The target is a DUF1499 domain-containing protein.

Target sequence, whose residues are written without a prefix: MSQTLEPCPNSPNCVSSQSRDPSHQIQPVRFSIASEKAWNTWKELIQAQRNLVTFDADRFHLKATFATPIFRFKDQVTCLLDQESRIIHVRSASNLGYWDLGVNRRRIEHLRSAFDQEIKIQHAH

Starting antibody Fv, with heavy (H:) and light (L:) chains each numbered sequentially: VH: QVQLVQSGAEVKKPGASVKVSCKASGYTFTDYFIHWVRQAPGQGLEWVGWIDPFINNTFYAQKFRGRVTMTRDTSISTAYMELSRLRSDDTAVYYCARGPEEDGAELFAYWGRGTLVTVSS VL: QAVLTQPPSVSGAPGQRVTISCTGSSSNNFGEVSVHWYQQLPGTAPKLLIYGDNIRHSGVPDRFSGSKSGTSASLAITGLQAEDEADYYCQSIDHSLRAHVFGGGTQLTVL

The two are predicted to dock like this:
Amino acid sequence: MSQTLEPCPNSPNCVSSQSRDPSHQIQPVRFSIASEKAWNTWKELIQAQRNLVTFDADRFHLKATFATPIFRFKDQVTCLLDQESRIIHVRSASNLGYWDLGVNRRRIEHLRSAFDQEIKIQHAH
Amino acid sequence: QVQLVQSGAEVKKPGASVKVSCKASGYTFTDYFIHWVRQAPGQGLEWVGWIDPFINNTFYAQKFRGRVTMTRDTSISTAYMELSRLRSDDTAVYYCARGPEEDGAELFAYWGRGTLVTVSS
Amino acid sequence: QAVLTQPPSVSGAPGQRVTISCTGSSSNNFGEVSVHWYQQLPGTAPKLLIYGDNIRHSGVPDRFSGSKSGTSASLAITGLQAEDEADYYCQSIDHSLRAHVFGGGTQLTVL
């Protein structure tokens, strides 16, 4: 079972929480609640997104593809649950072109913000 | 309806700086990039850069790097573009723009009326 | 820097059809990017007409249409009207420049 996500290519259309290169680096999803609950919350947030085309997940891995009906770009999100560290590692990358217009970074940051808010709501109840 | 309301015209001397504002309404300000596009008199359109107001991330066309700064104030739904070390060939109308609902990054569906910046001695 | 090439001007009589071409550069491969079209009336901001090569923006009459083939894109206007007199710009992404790029603009005159 792999503990790592595929590395980012040299192009500026990929972000990863496992990258040490600042131009590709983003924060992982960190949580203090039970890993199963965090993972289920994360899966549900991704499944609720506009422009989701495919979604496949198991206990530790997730792969989702995003596309818009207007443009030919497809962006792939891959995630890895690290139960020991209570982290969800994330990678978002475009499958075509060189420049992604900043959209891969924005997607992950938006999802992470939504996760943090959803966990706060669940904790308050 | 989406509106982008820009600050008024500016007259500057060479070497000065200018800061243009763009106040957004009719949508959630942080959900979409704000682009800046300029047009010199009698000339075509030229993209300057964008700001992602959600994470305060910016990207500038190579020609403007080192002279342009894009910022925002999310509490008043306002984006700013500051251009420094002005030259006479920076005289232009400066537009802010937002993409359509389907894609905020590749194209420009909503435009401000523009802000004329005149640089003269 | 105008990376996309447009004719500087075109003209037509009311009721006729005109086309405006937009040709990519060596650094701009239209095969991987979409082309968008804007109308700019005198003294006003640009207005989105066509996006994604051939999709009309809301409120744009169906006499405006777009197409793309190879490294060239085209805006067609049928049933030409006096209010169509304006400047028209094409726009796309340039991945190598990491920029949005516009054509130089085409001035349409209705005679």

Every structure and every effect on binding described here is a computed prediction, not a measurement.

## Variant 1: H:F33D

In CDR-H1, H:F33 rests against the target's R106. H:F33D trades its ring for a short acid. Should we worry about binding, or not?

Result: We should, as binding is predicted to worsen greatly. The variant has no reliable placement on the target, so its contacts cannot be read. An acid beside arginine sounds attractive, but the ring probably supplies packing that charge cannot replace. The starting design remains the incumbent, our best so far.

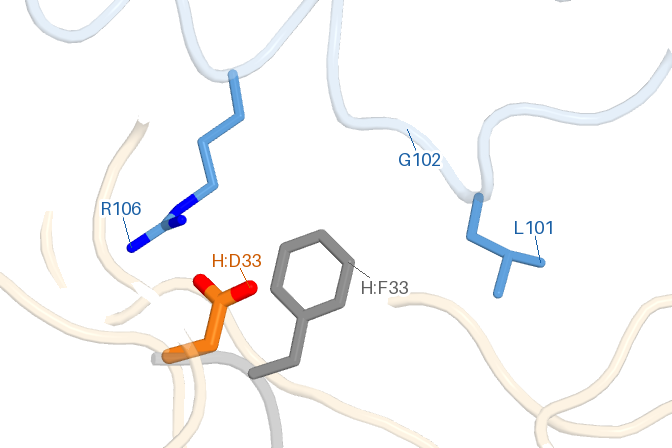
H:F33D, with the old side chain in gray, the new one in orange and target L101, G102 and R106 in blue. Here and below, any dashes link polar atoms that lie close in one sampled model; the description keeps to bonds found in a majority of the models.

## Variant 2: H:F54Q

H:F54, in CDR-H2, lies against H110 and S113 on a target helix. How would you tag the glutamine variant H:F54Q: better, worse or tie?

Result: Worse, by a large predicted margin. The modelled complex is too uncertain to show what glutamine touches. A flexible polar chain is plausibly a poor substitute for a broad ring covering the helix.

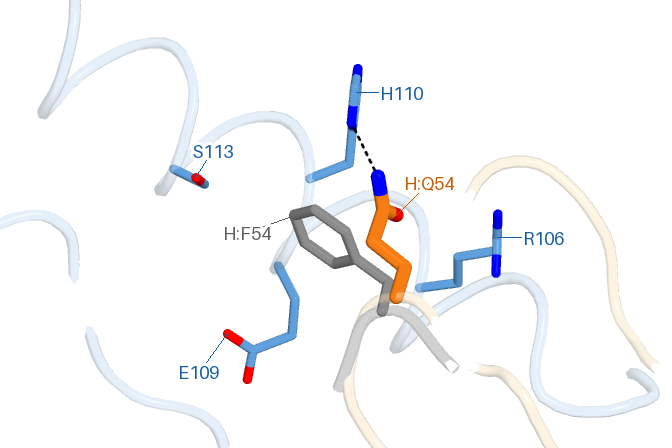
H:F54Q beside target R106, E109, H110 and S113.

## Variant 3: H:Y32D

H:Y32, in CDR-H1, only grazes target R106. With H:Y32D, would you expect a stronger or a weaker binder?

Result: Neither; predicted binding is comparable. Aspartate also just grazes R106. Elsewhere L:S34 gains packing and a hydrogen bond with target R72, while CDR-H3 loses some packing against I70 and F71. These shifts may cancel, and the incumbent stays.

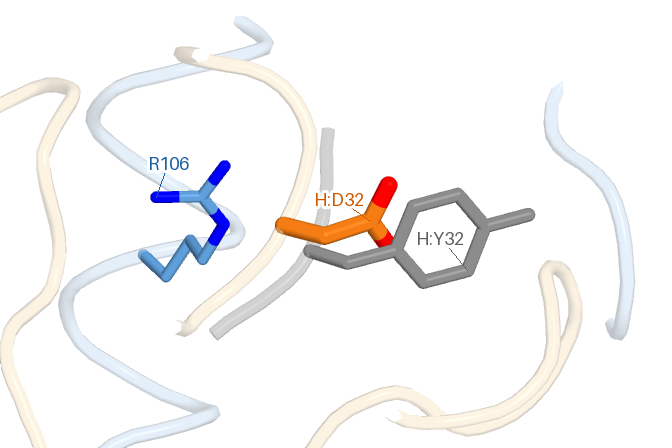
H:Y32D beside target R106.

## Variant 4: L:R98P

L:R98, in CDR-L3, touches target P12, Y98 and W99. Is the proline of L:R98P good or bad news for binding?

Result: Good news, as predicted binding rises. Proline keeps only the W99 contact. L:H100 now meets W99 too, H:D103 replaces H:E102 against target I70, and H:L107 and L:H36 leave F71. A compact, rigid residue may settle the loop against the tryptophan. This variant becomes the incumbent.

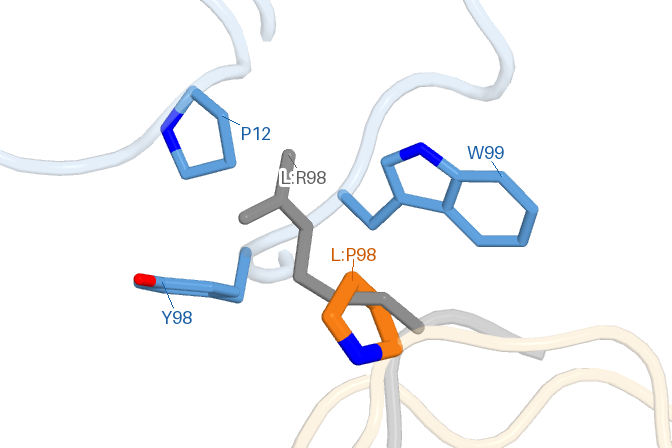
L:R98P with target P12, Y98 and W99.

## Variant 5: H:W50F

H:W50, in CDR-H2, sits against L101 and G102 in a target loop. Does shrinking its ring system with H:W50F disrupt association or promote it?

Result: Association is predicted to be promoted. Phenylalanine contacts W99 and L101, giving up G102, while H:E106 comes away from L101. A single ring seems to fit these hydrophobic side chains better than the bulky indole. The mutation joins L:R98P in the incumbent.

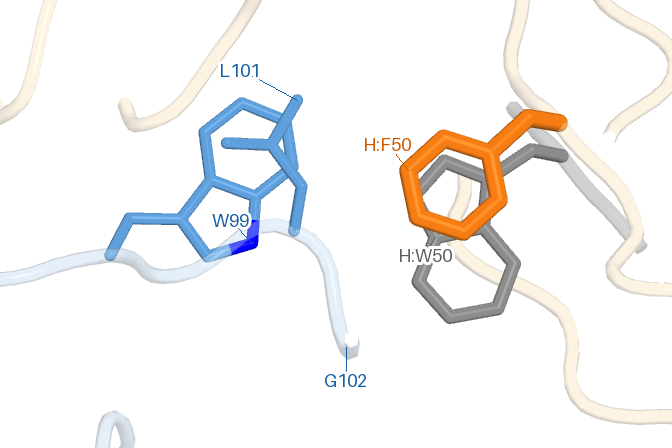
H:W50F with target W99, L101 and G102.

## Variant 6: H:F33Y

H:F33 still leans on target R106, and H:F33Y adds a hydroxyl to its ring. Is there cause to worry about binding?

Result: No, the mutation is predicted to enhance it. Tyrosine keeps the R106 contact, packs against target L101 and hydrogen-bonds to that residue's backbone. The likely gain is a polar anchor added without sacrificing the ring. The incumbent now also carries H:F33Y.

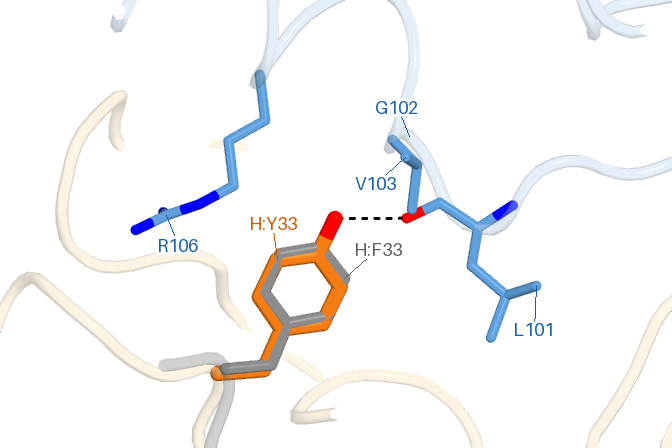
H:F33Y among target L101, G102, V103 and R106.

## Variant 7: L:E32Y

L:E32, in CDR-L1, touches the target's loop residue L96. Which tag fits the aromatic replacement L:E32Y: better, worse or tie?

Result: A predicted tie. Tyrosine touches target G97 instead, apparently an even trade. A backbone hydrogen bond that the incumbent makes between H:E101 and target R50 is also lost. The mutation is not kept.

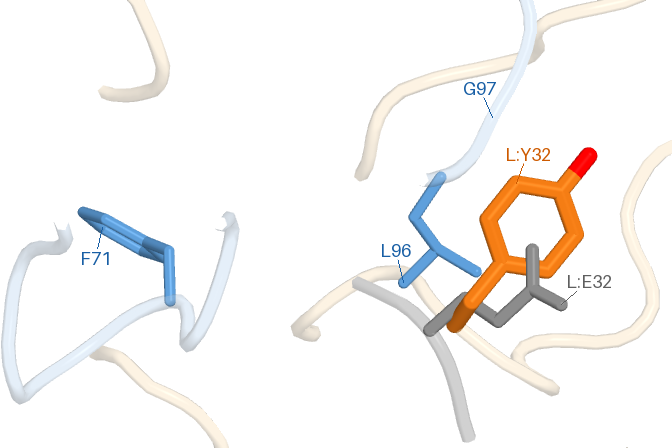
L:E32Y near target F71, L96 and G97.

## Variant 8: L:H57P

L:H57, in CDR-L2, has no consistent contact with the target. Would you call L:H57P a stronger or a weaker binder?

Result: Neither; the computed binding is much as before. Proline finds no lasting contact either, which probably explains the indifference, although the bond between H:E101 and target R50 again drops out. The incumbent stays.

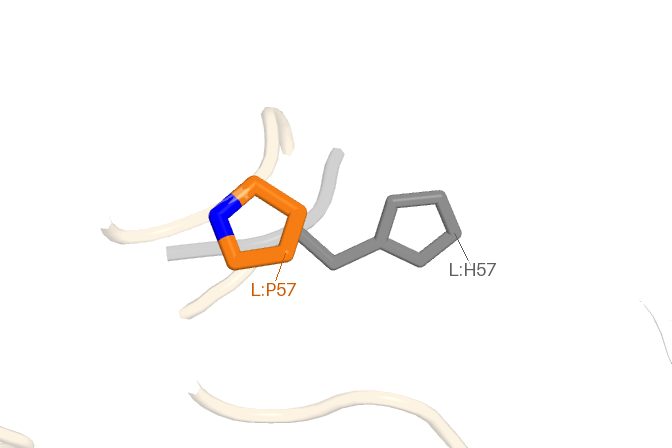
L:H57P, with no target residue near enough to draw.

## Variant 9: H:G104I

H:G104, in CDR-H3, makes no sustained contact with the target. H:G104I gives it a branched hydrophobic side chain. Is that good or bad news?

Result: The prediction is neutral news. Isoleucine reaches target R106, but a new contact need not improve a design. Perhaps losing glycine's backbone freedom offsets the packing. Glycine is retained.

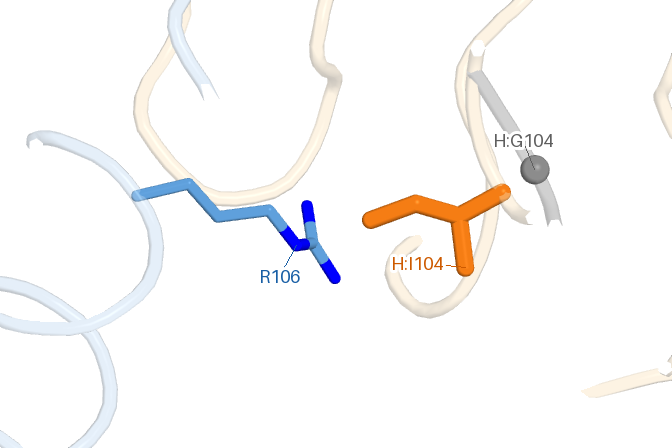
H:G104I beside target R106.

## Variant 10: H:F59Y

H:F59, in CDR-H2, lies against target W99. Does the added hydroxyl of H:F59Y disrupt association or promote it?

Result: Association is predicted to be essentially unaffected. Tyrosine meets W99 as phenylalanine does, and its hydroxyl finds no hydrogen-bond partner on the target. The ring seems to do the work in both, and the incumbent stands.

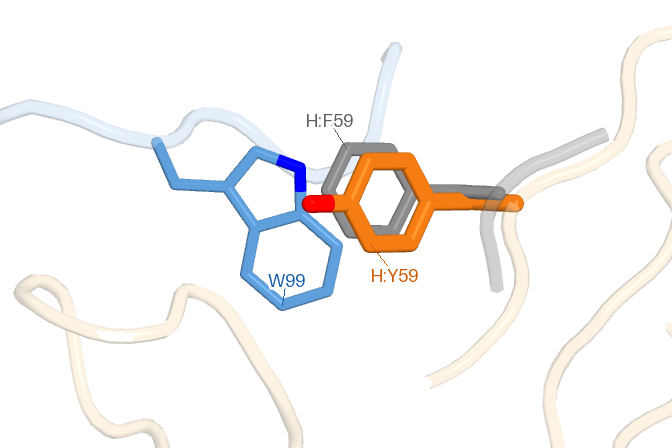
H:F59Y beside target W99.

## Variant 11: H:F50Y

The incumbent's H:F50 contacts target W99 and L101. Should giving it a hydroxyl, through H:F50Y, worry us?

Result: No, it is expected to leave binding about the same. Tyrosine preserves that packing and hydrogen-bonds to the L101 backbone, while H:E101 loses its bond to target R50. The new bond may only repay the cost of taking the hydroxyl out of water. Phenylalanine stays.

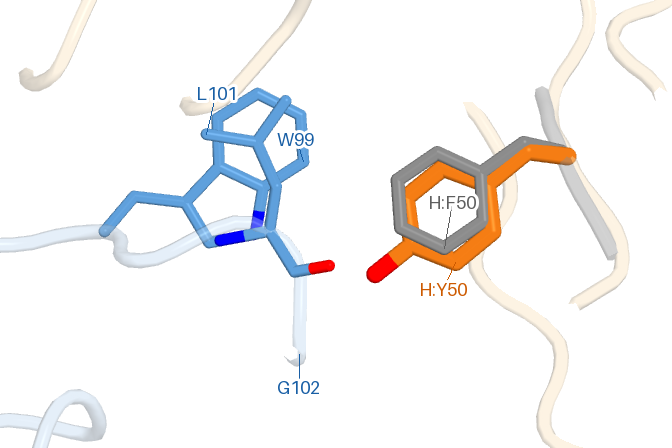
H:F50Y with target W99, L101 and G102.

## Variant 12: L:G52K

L:G52, in CDR-L2, just brushes target I70. L:G52K introduces a long, positively charged side chain. Better, worse or tie?

Result: Worse, in the prediction. Yet lysine packs against target P69 and I70 and hydrogen-bonds to the P69 backbone. The bond from H:E101 to target R50 goes, but it also goes in tied variants, so the contacts do not explain the decline. Confining a charge beside nonpolar residues is one possible cost. The incumbent keeps glycine.

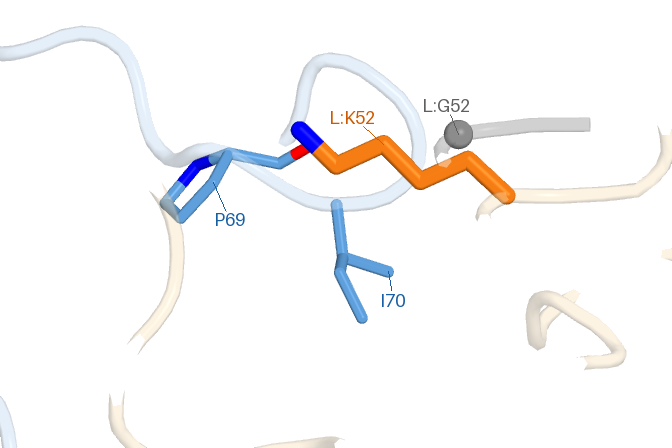
L:G52K beside target P69 and I70.

## Variant 13: H:E102Y

H:E102, in CDR-H3, now makes only glancing contact with target R50. Does H:E102Y give a stronger or a weaker binder?

Result: Neither; modelled binding is comparable. Tyrosine skims target T68 instead. Neither side chain seems engaged enough to matter, and the mutation is set aside.

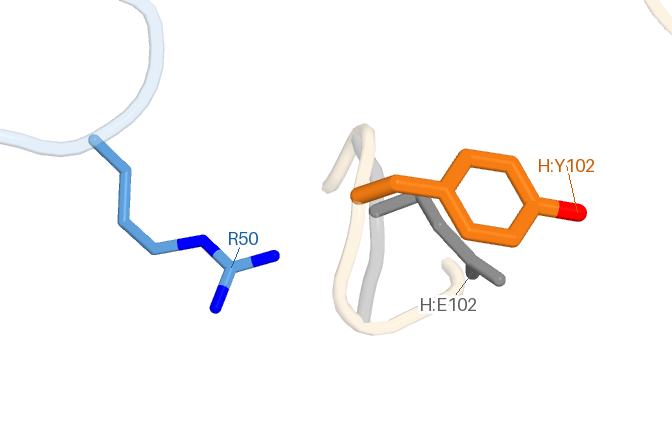
H:E102Y near target R50.

## Variant 14: H:F54I

H:F54 covers target H110 and S113. H:F54I keeps the position hydrophobic but removes the ring. Good news or bad?

Result: Bad news, as predicted binding suffers. Isoleucine touches R106 and H110 but no longer S113. Taken with the glutamine variant, this suggests that the helix favors the reach and flat face of a ring, which hydrophobicity alone does not replace. The incumbent holds.

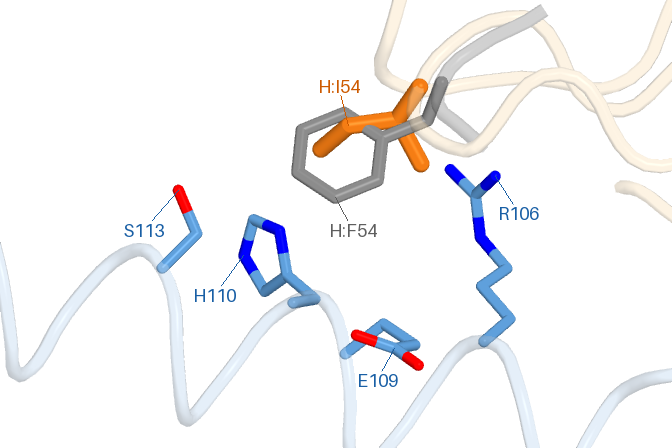
H:F54I beside target R106, E109, H110 and S113.

## Variant 15: H:Y33D

H:Y33 packs against target L101 and R106 and hydrogen-bonds to the L101 backbone. Does the acid of H:Y33D disrupt association or promote it?

Result: Association is predicted to be severely disrupted. Aspartate forms a salt bridge with R106, but the tyrosine's packing and hydrogen bond vanish. Elsewhere H:E101 and H:D103 lose target R50 and I70 respectively, while L:H100 gains W99. As with H:F33D, charge appears unable to stand in for the ring, so tyrosine stays.

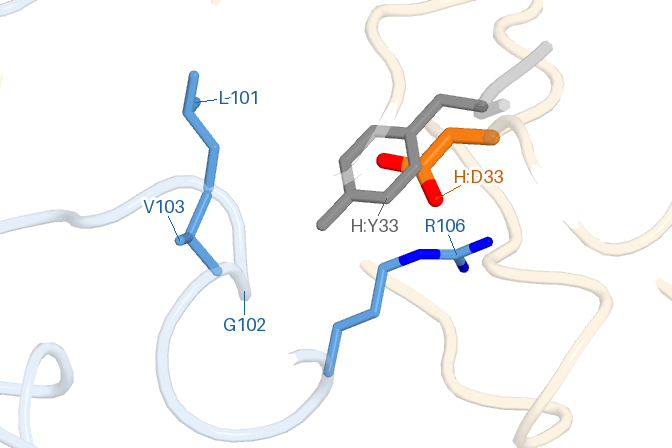
H:Y33D among target L101, G102, V103 and R106.

## Variant 16: L:G31Y

L:G31, in CDR-L1, has no regular contact with the target. Need we worry about placing a large ring there with L:G31Y?

Result: No, predicted binding hardly moves. Tyrosine gains no stable contact, so the position probably lies outside the working interface. The bond between H:E101 and target R50 is absent again, and the incumbent is unchanged.

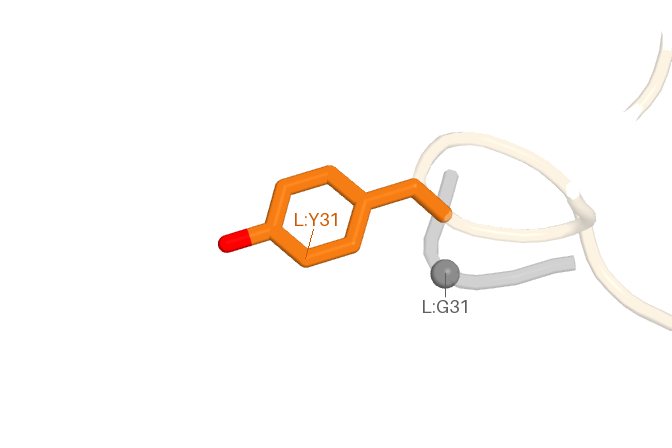
L:G31Y, with no target residue close enough to show.

## Variant 17: L:H100W

In the incumbent, L:H100 of CDR-L3 rests against target L101. How would you tag the larger ring of L:H100W: better, worse or tie?

Result: Worse, as computed. Tryptophan touches both W99 and L101, but H:A105 loses its own contact with L101. The indole may crowd a site that is already well filled. Histidine is kept.

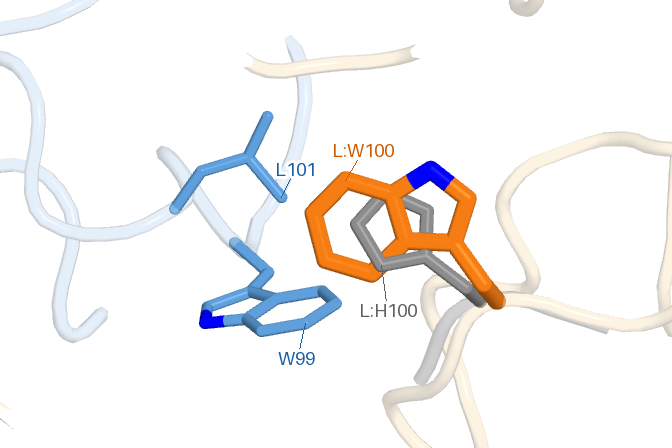
L:H100W with target W99 and L101.

## What the target wants

The best design carries L:R98P, H:W50F and H:F33Y. It is predicted to bind far better than the start, and its interface is modelled with confidence.

Final sequence: VH: QVQLVQSGAEVKKPGASVKVSCKASGYTFTDYYIHWVRQAPGQGLEWVGFIDPFINNTFYAQKFRGRVTMTRDTSISTAYMELSRLRSDDTAVYYCARGPEEDGAELFAYWGRGTLVTVSS VL: QAVLTQPPSVSGAPGQRVTISCTGSSSNNFGEVSVHWYQQLPGTAPKLLIYGDNIRHSGVPDRFSGSKSGTSASLAITGLQAEDEADYYCQSIDHSLPAHVFGGGTQLTVL

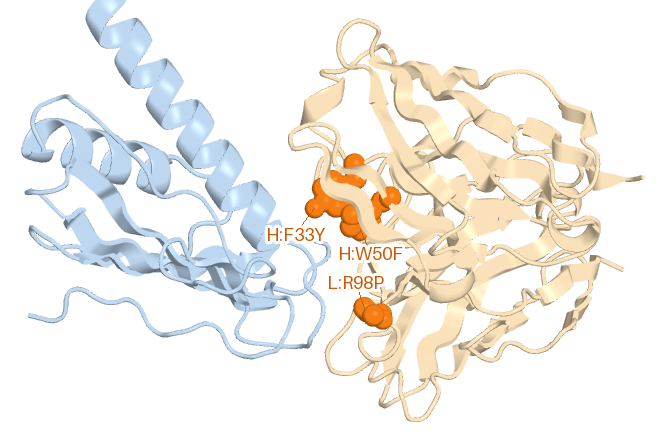
The final complex, with the target in pale blue, the binder in pale orange and the side chains from L:R98P, H:W50F and H:F33Y as orange spheres.

The predictions favor a close, uncrowded fit around the target's loop residues W99 and L101. That means a single aromatic ring at H:50, phenylalanine or tyrosine at H:59, proline over arginine at L:98, and histidine over tryptophan at L:100. H:W47, H:A105 and L:I93 add packing, and L:H95 hydrogen-bonds to the backbone of target Y98 and W99, though no variant tests these positions.

Along the target helix, the predictions favor aromatic rings: tyrosine at H:33, which links R106 to the L101 backbone, and phenylalanine at H:54, which covers H110 and S113. Target R106 also receives a salt bridge from H:D52, backbone hydrogen bonds from H:T30 and H:D31, and packing from H:I55, all likewise untested.

They disfavor aspartate at H:33, glutamine or isoleucine at H:54, and lysine at L:52, and they show no gain from new tyrosines on the fringe of the interface. An added contact seems most useful when it preserves the packing already there, and even then it does not guarantee better predicted binding.